# Mutating a minibinder against a Bacteroidales YopX domain protein

Target, a YopX protein domain-containing protein from Bacteroidales: MMLEFKYIKDKGDLDSERSVFKVISDCNLGDFIAFRTKEISEDGISSKIELPFWFPDKRIKKGDTVVLYSKKRRINEKTNKDGSISHFFYWGNDTPLFLEDDDSVLLVEIRRWLAGN

Starting minibinder, 92 residues: NSEAELAALKDKYLAAISYALNDEGLTELAKKEGGLDISDVMKWLREVAKDDKKFNEFRAEAKEKYGVEDPNDPDALVEAAIKAYADIVAAQ

The predicted pose of the binder on its target:
């Protein structure tokens, strides 16, 4: 998977809680959707997945960091001291998403998508 | 005009908070300055930024007391916030 989940930090604090991912290989961030879910066991999650966040199209490079905050804010980025980029995205919620220990994030890599009506 | 400039400056510092929460160097600095959690420092800085007078006073303090050469530099101000908060915590 070209994007690796690292951790969720500052759970329960809307302004600081965030999901952190490492870029393992150059890719398009728009191929990924994040969801909120529940951890059922150490190796299992709930199939009741919630609150989709589909990342916008953006070229990201191996060694970059992707940070998804729960709060509202405009997307931004920062060049780190080592030359890699931290890319900041914002889910746009008014309340914390990760209030309980089993509140988790699911990252899905899309191979193909299709819209219909 | 000057109100729009201050709002733009505050927006840059709020963006720098998003960065700082994920900066290993600043996290380590917070630990060294007084065993501080970087998240608590950034909460304090957000509260300062909500009030124009407090924000302007902090920028002046950063220059006068914490060695910030340009108080409009968001990265320098975030670093100064760690030192300022450490002093507040040490004073009880």

The target's strands present Val67, Tyr69, Phe88 and Tyr90 alongside Arg18, Asn76 and Lys78. Its loops supply a basic group (Lys71, Arg73, Arg74) and an acidic stretch (Asp10, Asp13, Asp15) next to Ser16. Binder helix 1 meets the strands and basic loop, helix 3 faces the acidic stretch, and helix 5 reaches target Lys78.

All structures and binding outcomes here come from prediction, and none has been measured. Each step mutates the incumbent, the best design so far, and is compared with it. Mutations carry forward only when a variant becomes the incumbent.

## Step 1: D11Y/S18F/N22M

Binder Asp11 forms salt bridges with target Arg73 and Arg74, Ser18 rests against target Tyr69, and Asn22 hydrogen-bonds to target Arg18 and Tyr69. Replacing all three is expected to reduce affinity greatly. No reliable binding geometry emerges, so the loss cannot be traced to one mutation.

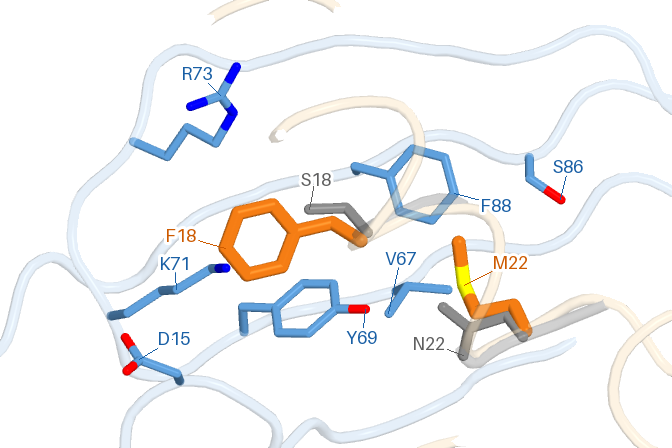
N22M and S18F are overlaid on the incumbent's pose near target Val67, Tyr69 and Phe88, with old side chains gray, new ones orange and target residues blue. These views use one predicted model apiece and draw its polar contacts as dashes; some don't hold up in repeat predictions, and the text doesn't count them.

## Step 2: I17Y/L21F/N22F

Binder Ile17 has no lasting contact, Leu21 lies against target Ser16 and Tyr69, and Asn22 bonds to target Arg18 and Tyr69. The variant is predicted to bind far more weakly. Its placement is uncertain, though three added rings may crowd the interface.

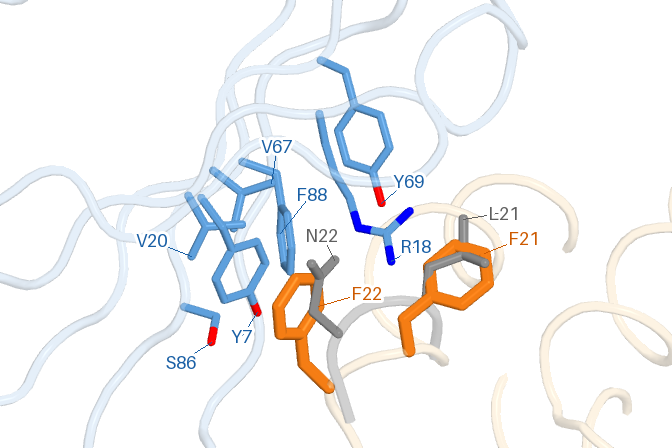
N22F and L21F appear beside target Arg18, Val67 and Tyr69.

## Step 3: D11Y/S39H/R46S

Binder Asp11 pairs with the basic loop, while Ser39 hydrogen-bonds to target Asp10, and Arg46 to target Ser16 and the Asp15 backbone. The combination is computed to be strongly unfavorable. No dependable complex results, perhaps because two helices lose polar anchors together.

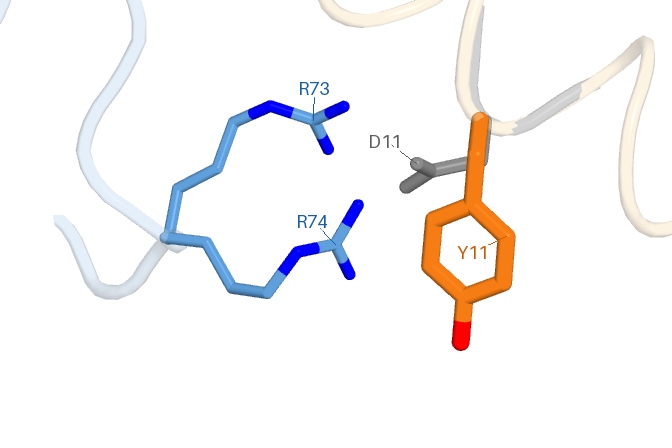
D11Y is overlaid on the incumbent's pose near target Arg73 and Arg74.

## Step 4: A15S

Binder Ala15 only grazes target Arg73 and Asn76. Serine is expected to enhance affinity, and this variant becomes the incumbent. Ser15 hydrogen-bonds to both residues, so the gain probably comes from engaging polar neighbors with little added bulk.

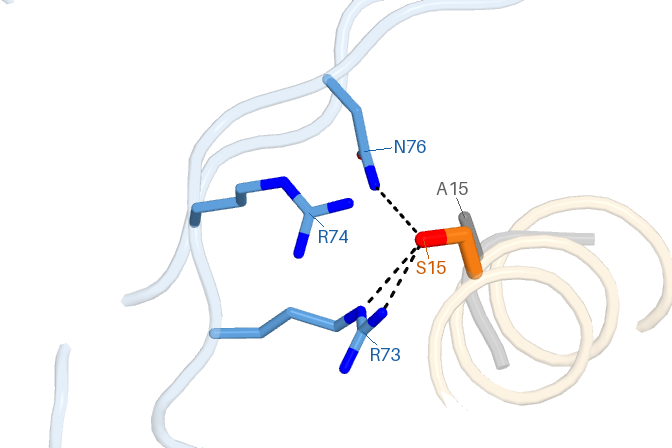
A15S is shown with target Arg73, Arg74 and Asn76.

## Step 5: S15E/Y19N/N22W

Binder Ser15 bonds to target Arg73 and Asn76, Tyr19 covers target Asn76, Lys78 and Phe88, and Asn22 bonds to target Arg18 and Tyr69. Much weaker binding is predicted. Without a trustworthy structure, lost packing at 19 and crowding at 22 remain guesses.

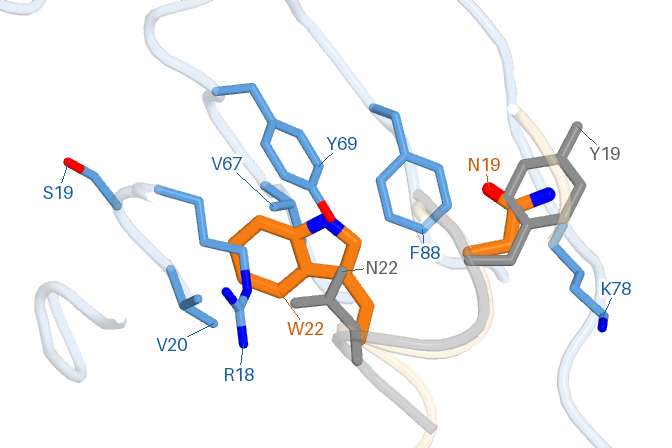
N22W and Y19N are overlaid on the incumbent's pose near target Tyr69, Lys78 and Phe88.

## Step 6: S15Y/S18M/L21V

Binder Ser15 bonds to target Arg73 and Asn76, Ser18 bonds to target Tyr69 and Tyr90, and Leu21 touches target Ser16 and Tyr69. These mutations are computed to be unfavorable. Tyr15 now leans on target Arg73 and Met18 on target Phe88, while Val21 hardly reaches the surface. The new packing apparently cannot repay the lost bonds, which include binder Asp11's salt bridges.

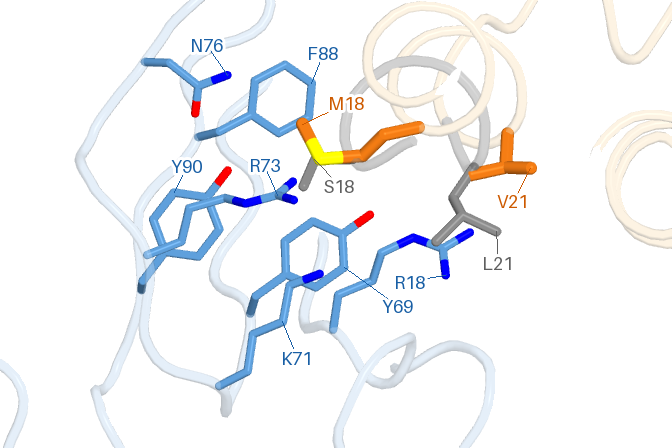
S18M and L21V appear with target Arg18, Tyr69 and Phe88.

## Step 7: S18D

Binder Ser18 sits against target Tyr69 and hydrogen-bonds to it and to target Tyr90. With aspartate, the design is predicted to bind far more tightly and becomes the incumbent. Asp18 keeps those contacts and adds salt bridges to target Lys71 and Arg73. This charge pairing likely explains the gain. Nearby, target Asn76 switches its hydrogen bond from binder Ser15 to Tyr19.

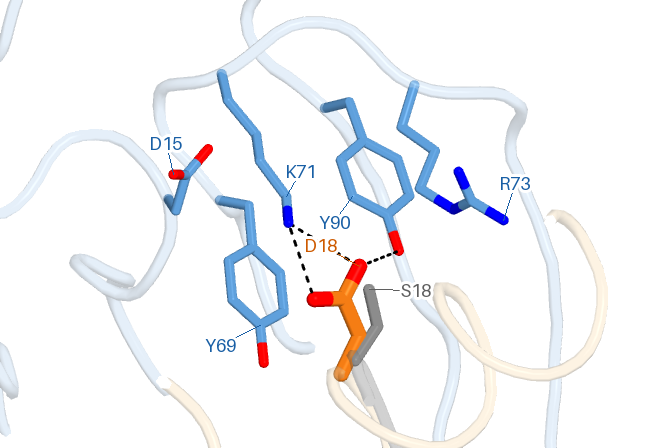
S18D is shown among target Tyr69, Lys71, Arg73 and Tyr90.

## Step 8: D18Y

Binder Asp18 bridges target Lys71 and Arg73. Tyrosine here is expected to reduce affinity sharply. The binder cannot be placed reliably, plausibly because a bulky neutral ring both forfeits the salt bridges and fits poorly.

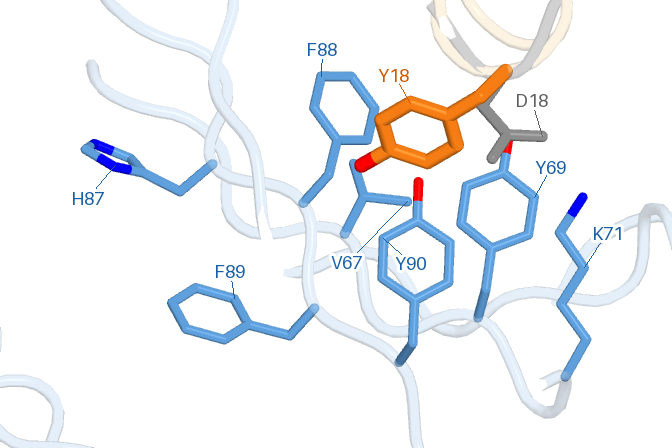
D18Y is overlaid on the incumbent's pose near target Tyr69, Lys71 and Tyr90.

## Step 9: Y19I/N22G/R46Y

Binder Tyr19 covers target Lys78 and Phe88, Asn22 bonds to target Arg18 and Tyr69, and Arg46 holds target Asp15 and Ser16. The trio is computed to be very unfavorable. No clear arrangement survives to explain why, although glycine generally destabilizes helices.

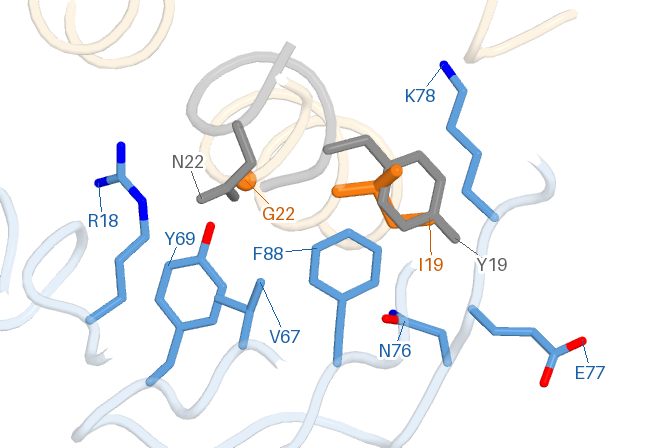
Y19I and N22G appear with target Val67, Lys78 and Phe88.

## Step 10: L14E

Binder Leu14 just brushes target Arg73. Glutamate leaves predicted affinity about the same, so the incumbent stays. Glu14 gains a salt bridge to target Lys71 and lies against Arg73, but the cost of stripping water from the charges may cancel the benefit.

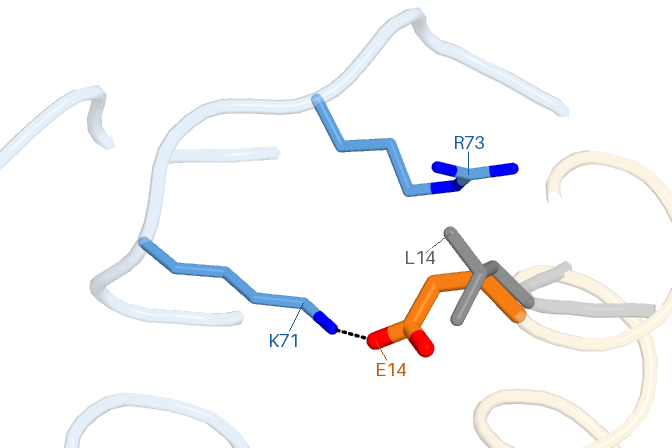
L14E is shown beside target Lys71 and Arg73.

## Step 11: N22S

Binder Asn22 hydrogen-bonds to target Arg18 and Tyr69 and rests on target Val67. The serine variant is predicted to bind much more weakly. Ser22 touches target Phe88 instead, and binder Ser39 loses its bond to target Asp10. Despite new hydrogen bonds elsewhere, serine seems too short for asparagine's bonds and too small and polar to compensate through packing.

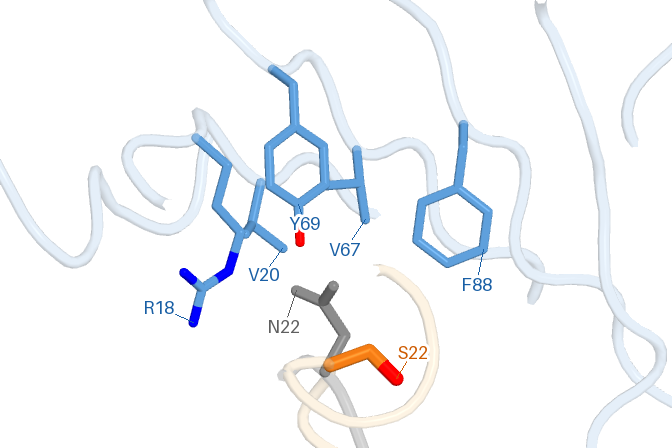
N22S appears with target Arg18, Val67, Tyr69 and Phe88.

## Step 12: L21E

Binder Leu21 touches target Ser16 and bonds through its backbone to target Arg18. The mutation is computed to be roughly neutral and is not kept. Glu21 adds a salt bridge to target Arg18 and a hydrogen bond to target Tyr69, possibly offset by repulsion from target Asp10.

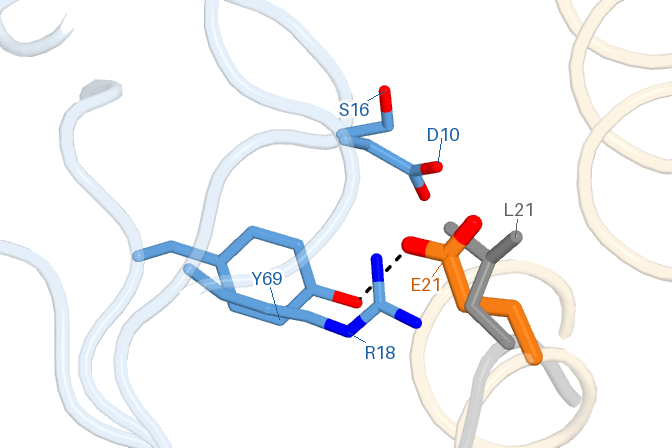
L21E is shown with target Asp10, Ser16, Arg18 and Tyr69.

## Step 13: D11Q/L21Q/R46W

Binder Asp11 pairs with target Arg73 and Arg74, while binder Leu21 and Arg46 both contact target Ser16. A large reduction in affinity is expected. The complex is poorly defined, and removing charged anchors at both loops is one plausible cause.

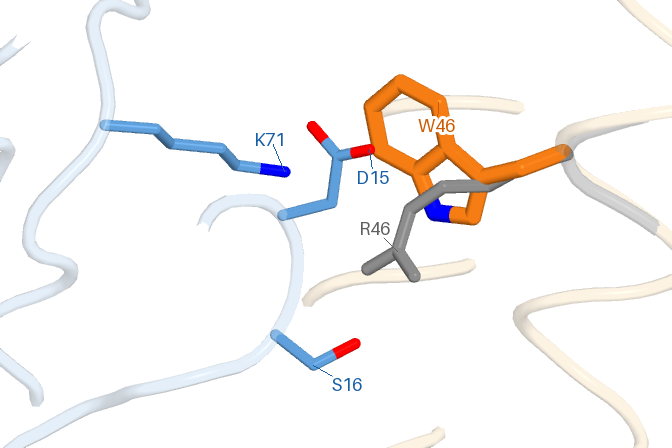
R46W is overlaid on the incumbent's pose near target Asp15, Ser16 and Lys71.

## Step 14: D11Y

Binder Asp11, the partner of target Arg73 and Arg74, now changes alone. Tyrosine is computed to be strongly unfavorable. It keeps the backbone bond to Arg73 and both hydrogen-bonds to and lies along Arg74, but the salt bridges vanish. This suggests that the negative charge itself matters here.

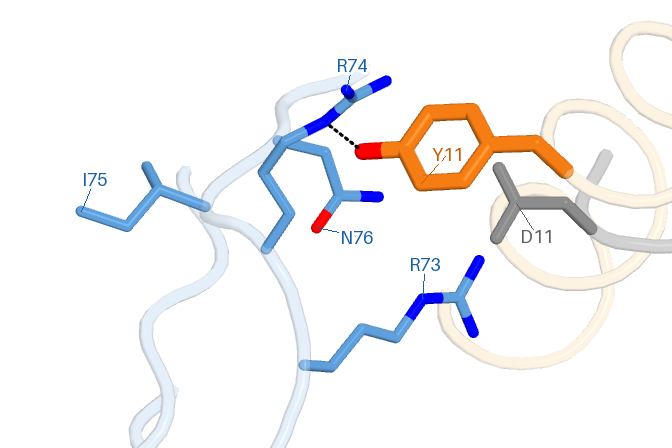
D11Y appears beside target Arg73 and Arg74.

## Step 15: R46K

Binder Arg46 hydrogen-bonds to target Ser16 and the Asp15 backbone, close to the like-charged target Lys71. With lysine, the design is predicted to bind more weakly. Lys46 retains the Asp15 contacts but loses Ser16, probably because one amine cannot span partners as arginine's broad guanidinium group does.

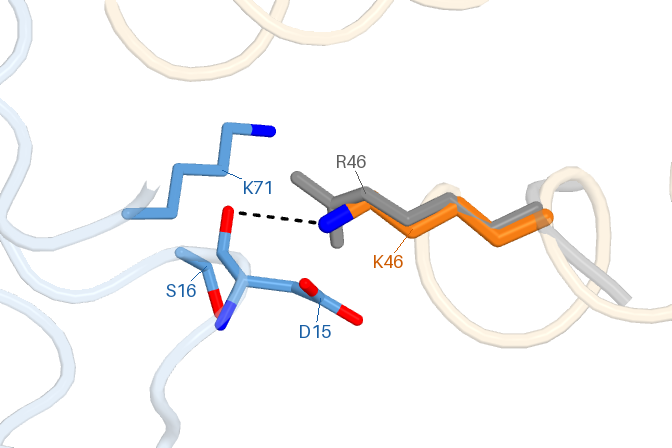
R46K is shown with target Asp15, Ser16 and Lys71.

## Step 16: D11L/L14I/D18E

Binder Asp11 and Asp18 form salt bridges with the target's basic loop, which binder Leu14 merely skims. The set is expected to reduce affinity severely. No credible docking remains. Losing the charge at 11 fits step 14, but the effect of the longer acid at 18 cannot be separated.

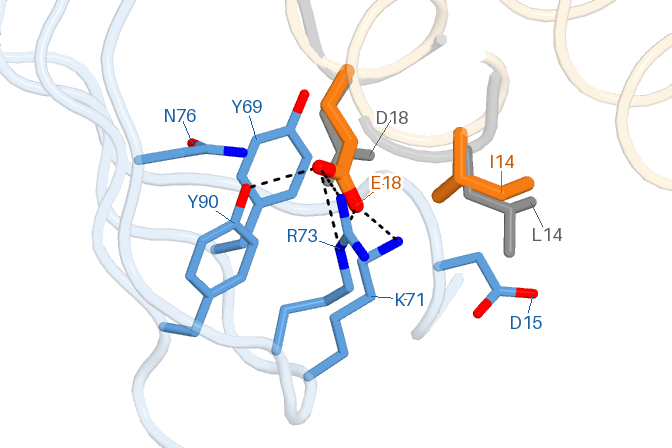
D18E and L14I appear near target Tyr69, Lys71 and Arg73.

## Step 17: Y19W/L21M/R46K

Binder Tyr19 contacts target Asn76, Lys78 and Phe88, Leu21 touches target Ser16, and Arg46 bonds to target Asp15 and Ser16. The result is computed to be unfavorable. Trp19 loses Asn76, Met21 adds contact with target Tyr69, and Lys46 makes neither hydrogen bond. Given step 15, R46K could account for the decline.

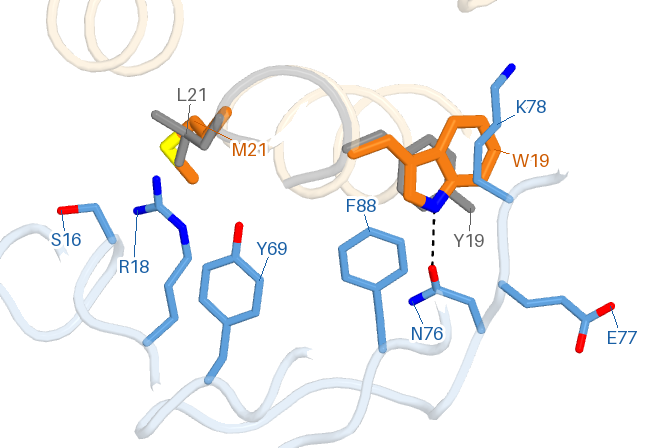
Y19W and L21M are shown with target Ser16, Tyr69, Lys78 and Phe88.

## Step 18: L14Y

Binder Leu14 lies at the fringe of target Arg73. Predicted affinity is essentially unchanged with tyrosine, and the incumbent stands. The ring makes equally scant contact, suggesting that this edge position tolerates varied side chains.

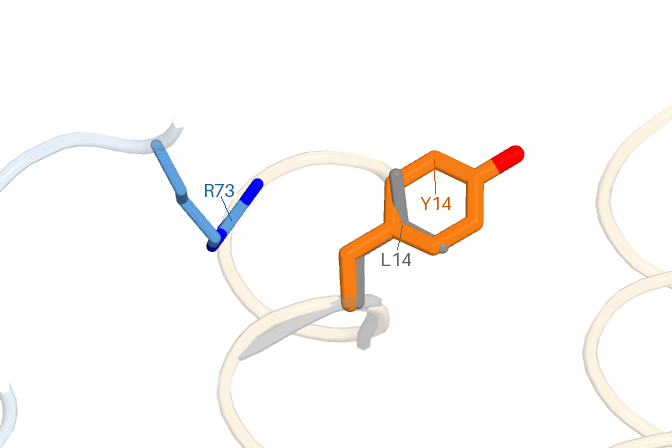
L14Y appears next to target Arg73.

## Step 19: Y13L/S15D/N22V

Binder Tyr13 has no persistent contact, Ser15 bonds to target Arg73, and Asn22 bonds to target Arg18 and Tyr69 while touching Val67. This variant is predicted to bind more tightly and becomes the incumbent. Leu13 stays off the interface. Binder Asp15 forms salt bridges with target Arg73 and Arg74 and hydrogen-bonds to Asn76, while Val22 nestles against target Val67 and Phe88. Charge pairing and nonpolar packing may both help, but no mutation is tested alone.

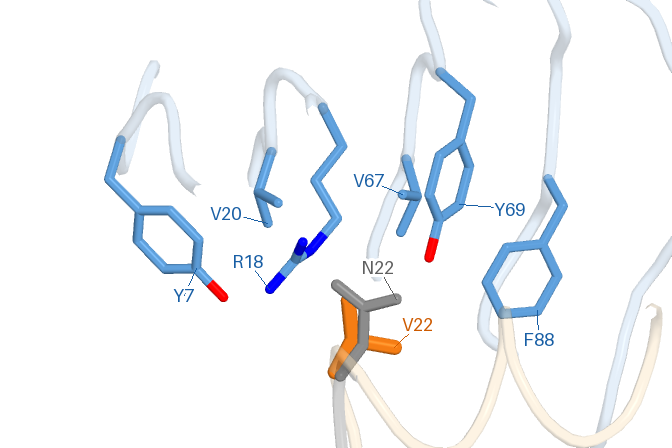
N22V is shown among target Arg18, Val67, Tyr69 and Phe88.

## The resulting design

The best design carries Y13L/A15D/S18D/N22V relative to the start and is predicted to bind far more tightly, with a confidently modelled interface.

Its sequence: NSEAELAALKDKLLDAIDYALVDEGLTELAKKEGGLDISDVMKWLREVAKDDKKFNEFRAEAKEKYGVEDPNDPDALVEAAIKAYADIVAAQ

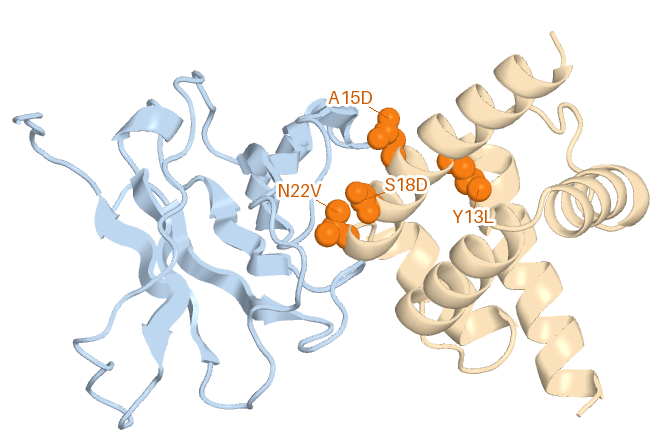
The whole complex shows the target in pale blue and the binder in pale orange, with side chains that differ from the start as orange spheres.

## What this target wants from a binder

Above all, the predictions favor aspartates along binder helix 1, facing target Lys71, Arg73 and Arg74. Positions 11, 15 and 18 lie on successive turns, so they share one face of the helix. Single mutations support Asp11 and Asp18, and tyrosine is strongly disfavored at both. At 15, serine improves on alanine, while aspartate is supported only in combination.

Against the strands, the favored designs keep binder Tyr19 over target Lys78 and Phe88. Binder position 22 appears to need a compact side chain that reaches target Val67: asparagine with its hydrogen bonds, or valine as in the best design. Serine there is strongly disfavored. On helix 3, arginine is preferred to lysine at 46, where it engages both target Asp15 and Ser16. Binder Ser39 and Asp75 also make contacts, but neither is tested alone.

Binder positions 14 and 21 are more permissive, and an extra salt bridge at either brings no predicted gain. The predictions argue against neutralizing the acidic anchors or trading several polar contacts for bulk at once.